# Tuning a nanobody against an S24/S26-family peptidase domain

The starting design is a 123-residue nanobody directed at a peptidase S24/S26A/S26B/S26C domain-containing protein.

Target sequence: MARGDRVLGWFPVRRVRVRGPSMAPTLADGDVVVVRRSRMPAAGDVVLVRWTSRPGQLSVKRAVRPVDGGWFVLGDNEFGSTDSRELGPAEVLGVVPWRLWPRPRRLPARTPR

Starting nanobody: QVQLVESGGGLVQAGGSLRLSCAASGFTISGYRSGWYRQAPGKEREFVAAIGPSGSYTYYADSVKGRFTISRDNAKNTVYLQMNSLKPEDTAVYYCAVRVDLSDDPDDVEIYWGQGTQVTVSS

Every structure and binding outcome here comes from a model, and none has been measured. Numbering is sequential along each chain rather than following an antibody scheme.

The nanobody sits against a target loop running from Asn77 to Thr82. Its Arg33, Tyr37, Ala50, Ala97, Arg99 and Ile111 surround target Phe79, while Phe47 and Tyr59 lie against target Glu78. CDR3 reaches further, to target Arg19, Pro21, Arg54 and the strand from Gln57 to Lys61.

Each trial mutates the parent sequence, meaning the best nanobody so far, and is compared with it. Residues belong to the nanobody unless marked as the target's.

## Trial 1: D107H

What happens when this CDR3 aspartate becomes histidine? D107H is predicted to bind far worse. Asp107 packs against target Arg19, hydrogen-bonds to target Ser59 and forms a salt bridge with target Lys61. The variant cannot be placed reliably, plausibly because a larger ring with no negative charge is a poor partner for lysine.

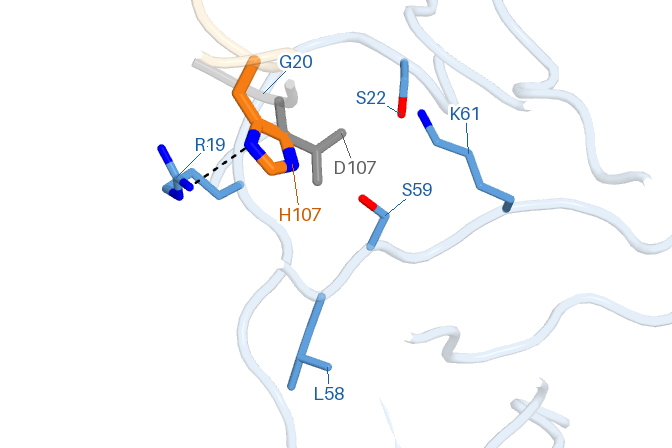
D107H near target Arg19, Ser59 and Lys61, with the old side chain gray, the new one orange and target residues blue. Each close-up shows one of several predicted models, with close polar atoms joined by dashes; some don't hold up in repeat predictions, and the text doesn't count them.

## Trial 2: R33F/D105N

How does an aromatic in CDR1 fare alongside an amide in CDR3? Predicted affinity is much lower, and the binding position becomes uncertain. Arg33 hydrogen-bonds to the backbone of target Glu78, Phe79 and Ser81 and pairs with target Glu86, which a phenyl ring cannot do. Asn105 also lacks the charge that pairs Asp105 with target Arg19. Either change could be responsible.

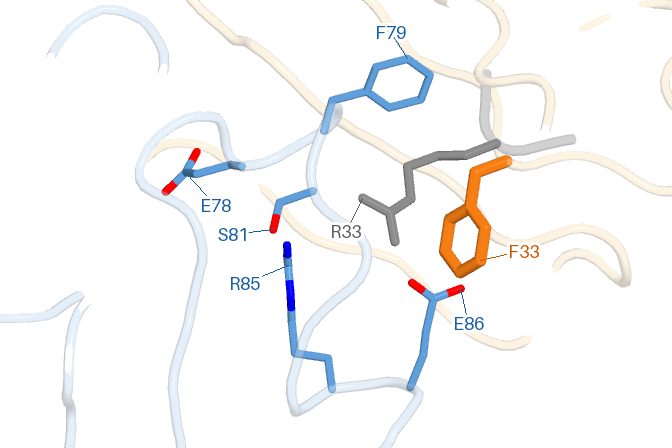
R33F beside target Glu78, Phe79, Ser81 and Glu86.

## Trial 3: R33L

What about leucine at position 33, on its own? R33L is predicted to be strongly deleterious, with no dependable placement. Leucine could in principle pack against target Phe79 as arginine does, but it offers neither side-chain hydrogen bonds nor charge. Hydrophobic contact alone seems insufficient here.

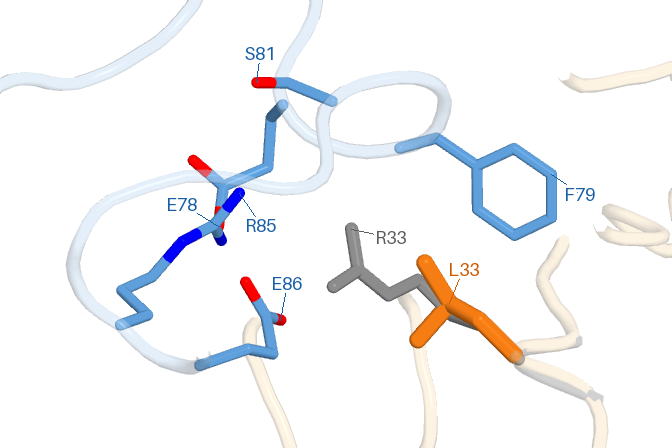
R33L laid onto the parent's pose, near target Phe79 and Glu86.

## Trial 4: R33Q

How does polar glutamine do in the same place? It is expected to be a much weaker binder, again without a settled position. Glutamine can donate hydrogen bonds but is shorter and neutral. The substitutions together suggest that arginine's reach and charge outweigh any repulsion from nearby target Arg85.

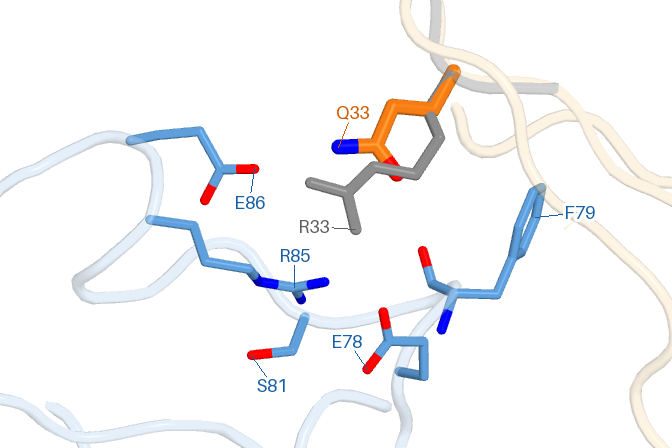
R33Q laid onto the parent's pose, near target Ser81, Arg85 and Glu86.

## Trial 5: A50R/D101S

What follows from adding an arginine to CDR2 and removing an acid from CDR3? The pair is predicted to be beneficial and becomes the parent sequence.

Like alanine, Arg50 packs on target Phe79, but it adds a salt bridge to target Glu78, despite lying near target Arg85. Asp101 only grazes target Thr82, and Ser101 makes no lasting contact. Ile111 gains packing on target Gly80, while Tyr59 leaves target Glu78 and Asp104 loses its backbone bond to target Gln57. The salt bridge is an attractive explanation, although neither mutation is tested alone.

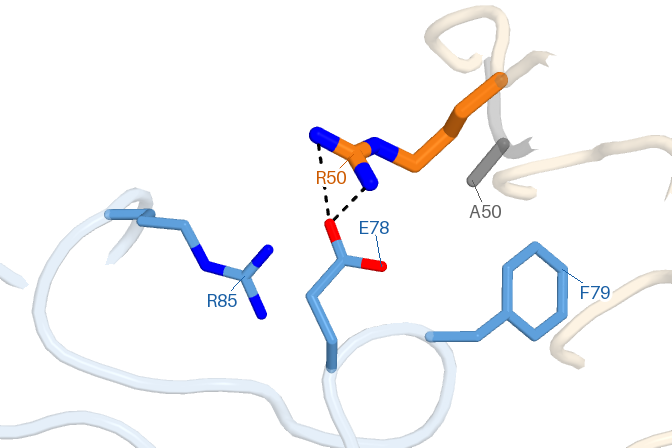
A50R beside target Glu78, Phe79 and Arg85.

## Trial 6: D108N

What does swapping this CDR3 acid for its amide do? The variant is a far poorer predicted binder and has no reliable placement. Asp108 makes no persistent target contact in the parent, so contacts do not explain the result. Its charge may help shape CDR3.

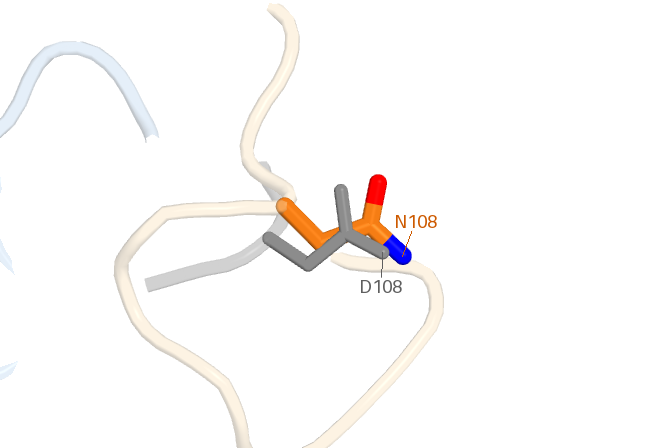
D108N laid onto the parent's pose, with no target residue close enough to draw.

## Trial 7: G35Y/P106F

How are aromatic rings received in place of a CDR1 glycine and a CDR3 proline? Predicted affinity falls sharply, and no convincing complex emerges. Gly35 just brushes target Phe79. Pro106 rests on target Gln57, Thr82 and Leu87, with a backbone hydrogen bond to that threonine. Tyrosine may crowd the site, phenylalanine may loosen a loop that proline stiffens, or both.

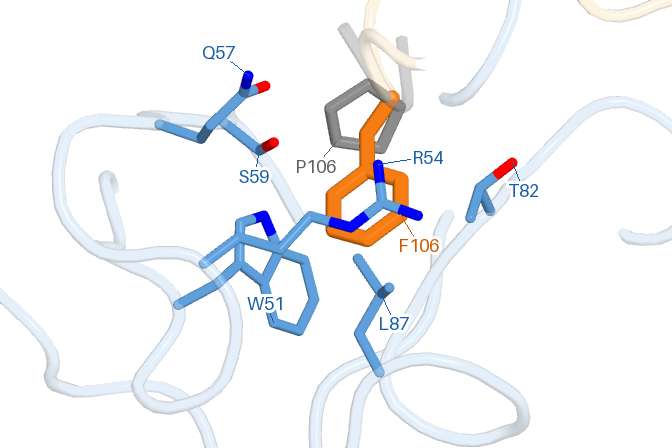
P106F laid onto the parent's pose, near target Gln57, Thr82 and Leu87.

## Trial 8: R99Q/D104Y

What if CDR3 trades an arginine and an aspartate for neutral residues? This variant is predicted to bind much worse, with its position unresolved. Arg99 lies along target Phe79 and Gly80 and hydrogen-bonds to target Thr82 and the backbone of target Ser81. Glutamine may be too short for that role. Asp104 bonds to target Arg54 through its backbone, which tyrosine might disturb indirectly.

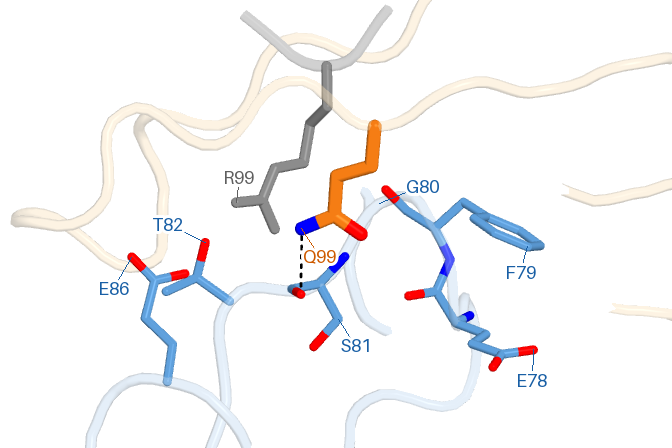
R99Q beside target Phe79, Gly80, Ser81 and Thr82.

## Trial 9: G35S

What does a small serine do at position 35? G35S is predicted to be highly deleterious and cannot be placed with confidence. Glycine's faint contact with target Phe79 explains little directly. Taken with the tyrosine variant, this suggests that the position must leave room for the target's ring or needs glycine's backbone freedom.

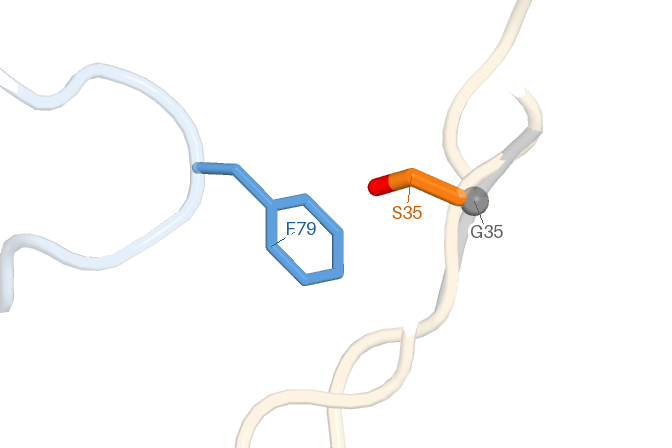
G35S laid onto the parent's pose, beside target Phe79.

## Trial 10: S34N/D105L

How do asparagine in CDR1 and leucine in CDR3 combine? The result is expected to be a far weaker binder. Asn34, like serine, hardly meets target Phe79. Leu105 packs on target Gln57 in place of aspartate's salt bridge to target Arg19, while Arg99 gains a salt bridge to target Glu86. Losing the pairing at position 105 is a plausible cause, though the mutations are not separated.

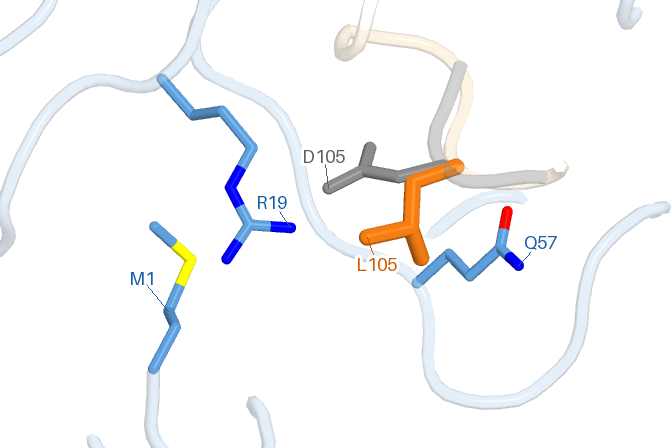
D105L with target Arg19 and Gln57.

## Trial 11: R99S/P106Y

What comes of shrinking one CDR3 residue and enlarging another? Predicted affinity is far lower, and the model finds no trustworthy arrangement. Serine is unlikely to span target Phe79 to Thr82 as Arg99 does, and tyrosine replaces the compact proline seated against target Thr82. Either could unsettle the loop.

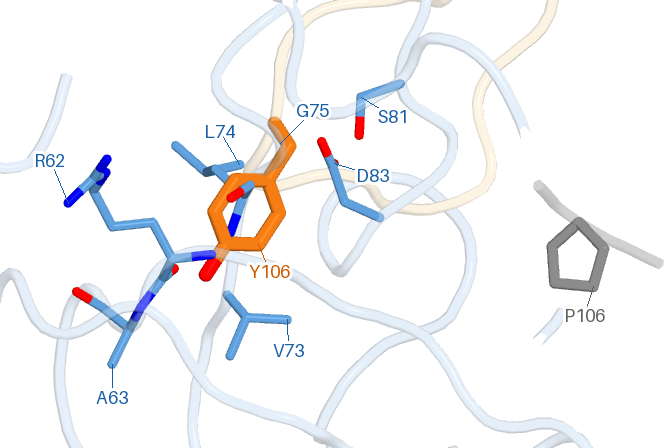
P106Y laid onto the parent's pose, near target Arg62, Ser81 and Asp83.

## Trial 12: D104Q/D107Y

How does CDR3 respond to glutamine and tyrosine in place of these aspartates? The pair is predicted to be severely deleterious, leaving the placement uncertain. Glutamine could in principle keep the backbone bond to target Arg54, but tyrosine cannot reproduce Asp107's salt bridge to target Lys61. That echoes D107H, without clearing D104Q.

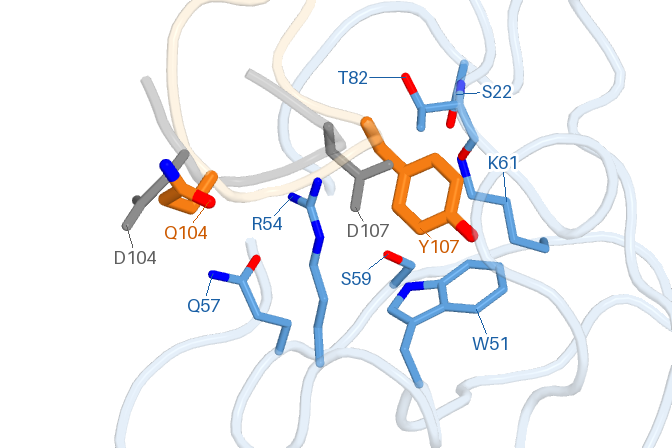
D104Q/D107Y laid onto the parent's pose, near target Arg54, Ser59 and Lys61.

## Trial 13: R99N/D104P

What about asparagine and proline at positions 99 and 104? The variant is predicted to bind worse. Pro104 keeps the backbone bond to target Arg54, while Asn99 retains packing on target Phe79 but loses the contacts with target Gly80, Ser81 and Thr82. Arg50's salt bridge to target Glu78 also goes. Tyr37 gains hydrogen bonds to target Asn77 and the target Phe79 backbone, and Phe47 packs on target Glu78, apparently without compensating fully.

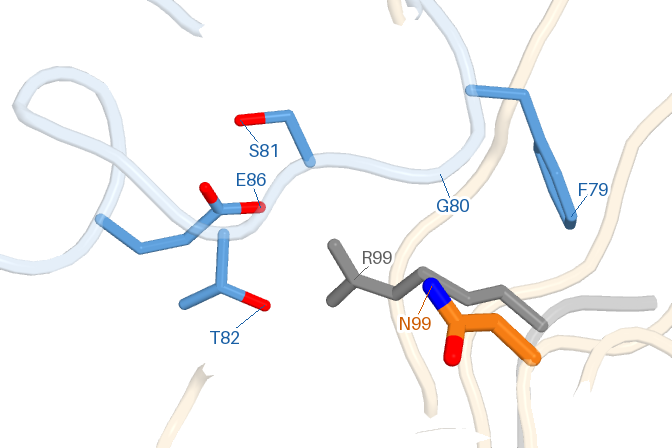
R99N beside target Phe79, Gly80, Ser81 and Thr82.

## Trial 14: S34G/D104W

How does glycine in CDR1 fare with tryptophan in CDR3? This is a much poorer predicted binder, lacking a dependable position. Ser34 scarcely reaches target Phe79 and Asp104 meets target Arg54 through its backbone, so direct contacts explain little. Added flexibility, added bulk or lost charge might alter the loops.

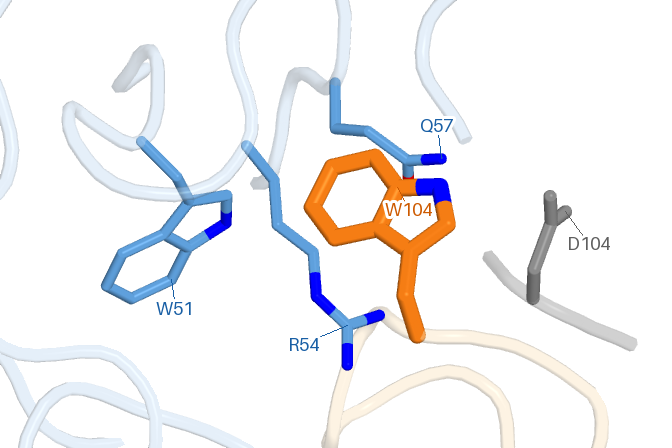
D104W laid onto the parent's pose, near target Trp51, Arg54 and Gln57.

## Trial 15: Y32S/S34M

What happens when the neighbors of Arg33 become serine and methionine? Predicted affinity is higher, and both mutations join the parent sequence. Position 32 has no stable target contact before or after, and Met34 only skims target Phe79, as serine did. Arg99 gains a salt bridge to target Glu86, but it also does so in S34N/D105L. The contacts leave the gain largely unexplained, and a better-supported CDR1 is one possibility.

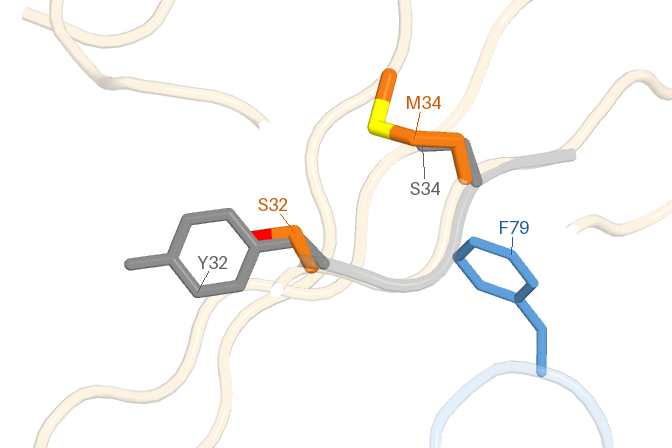
Y32S/S34M with target Phe79.

## Trial 16: D105Y/I111M

How do tyrosine and methionine suit these CDR3 positions? The variant is expected to be a much weaker binder. Tyr105 packs on target Arg19 and Gln57 and hydrogen-bonds to the target Leu58 backbone, but aspartate's salt bridge is gone. Met111 keeps target Pro21 and Phe79 while losing target Gly80. Arg33 loses its bond to the target Glu78 backbone, and Arg99 its pairing with target Glu86. As with leucine at 105, new packing may not replace charge, though methionine could share the blame.

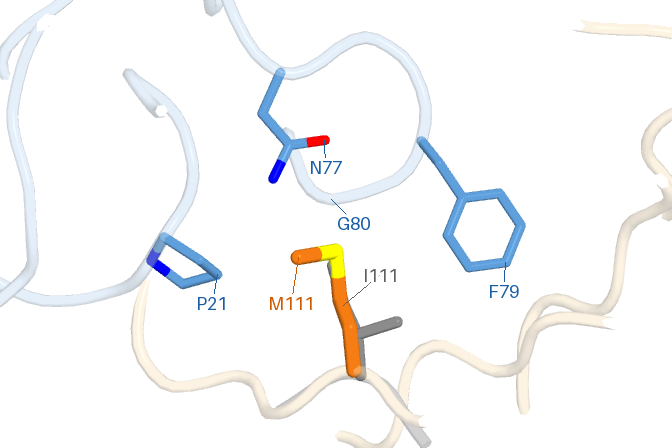
I111M beside target Pro21, Phe79 and Gly80.

## Trial 17: R50K/I111P

What follows from lysine in CDR2 and proline late in CDR3? The combination is predicted to bind far worse and yields no credible placement. Lysine keeps the charge but lacks the broad, flat tip of Arg50, which lies against target Glu78 and Phe79. Proline constrains the backbone where Ile111 covers target Pro21, Phe79 and Gly80. Their effects cannot be told apart.

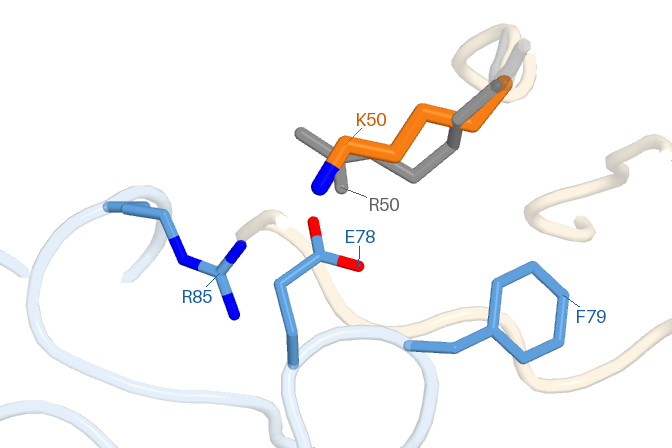
R50K laid onto the parent's pose, near target Glu78, Phe79 and Arg85.

## Trial 18: Y57G

What does removing a CDR2 tyrosine side chain do? Y57G is predicted to be strongly beneficial and becomes the parent sequence.

Neither residue holds a contact with the target, but the interface shifts. Phe47 now packs on target Glu78 and Phe79, and Arg50 hydrogen-bonds to the target Glu78 backbone. Arg33 gives up its bond to that backbone and moves away from target Arg85, while Arg99 loses its bond to the target Ser81 backbone. Glycine may let CDR2 and the neighboring framework settle more favorably.

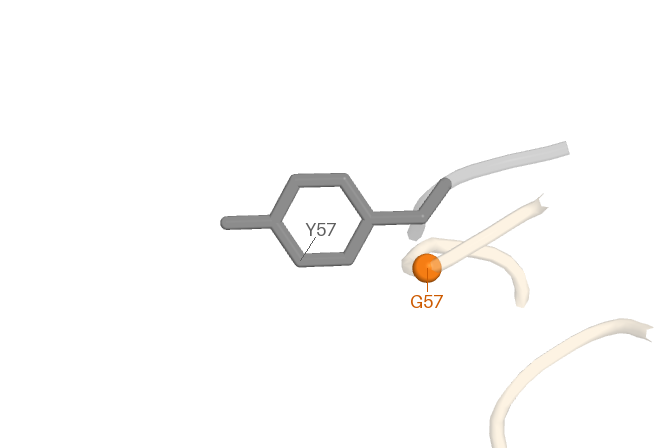
Y57G, with no target residue close enough to draw.

## Trial 19: D107T/I111V

How do threonine and valine fare in CDR3? Predicted affinity is much lower. Val111 still packs on target Phe79, but Thr107 rests on target Thr82 and abandons aspartate's bonds to target Ser59 and Lys61. Arg50 also loses a salt bridge to target Glu86, and Tyr59 shifts from target Arg85 to target Glu78. Histidine, tyrosine and threonine at 107 all point toward a need for the acid, although valine may contribute here.

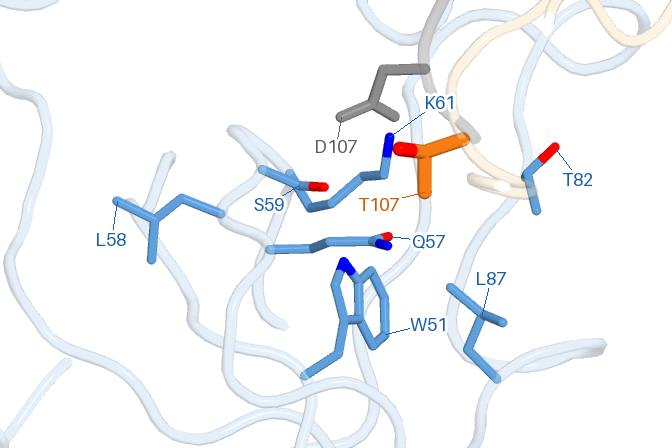
D107T beside target Ser59, Lys61 and Thr82.

## What this target wants from a binder

The best design is the one from trial 18, carrying Y32S/S34M/A50R/Y57G/D101S. It is predicted to bind far better than the start, with a confidently modelled interface.

Final nanobody: QVQLVESGGGLVQAGGSLRLSCAASGFTISGSRMGWYRQAPGKEREFVARIGPSGSGTYYADSVKGRFTISRDNAKNTVYLQMNSLKPEDTAVYYCAVRVSLSDDPDDVEIYWGQGTQVTVSS

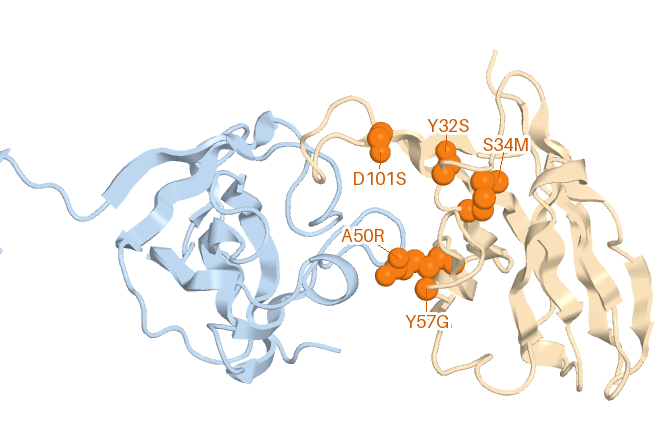
The final complex, with the target pale blue, the nanobody pale orange and side chains that differ from the start as orange spheres.

The predictions favor enclosing target Phe79 with Tyr37, Phe47, Ala97, Ile111 and the arginines at 33, 50 and 99, while keeping Gly35. Those arginines also supply hydrogen bonds to the target's loop backbone, and Arg33 and Arg50 meet its acidic side chains. Arg33 has the most direct support, since the others change only in paired mutations.

Along CDR3, the predictions favor acids facing the target's bases: Asp107 for target Lys61 and Asp105 for target Arg19. They also favor keeping compact Pro106 against target Thr82, along with Asp104 and Asp108. Away from direct contact, glycine is preferred to tyrosine at 57, and Ser32 with Met34 is favored as a pair.

The changes to avoid, on these predictions, are shortening the interface arginines, adding a side chain at 35, and trading CDR3's acids or proline for neutral bulk, even where it offers new packing.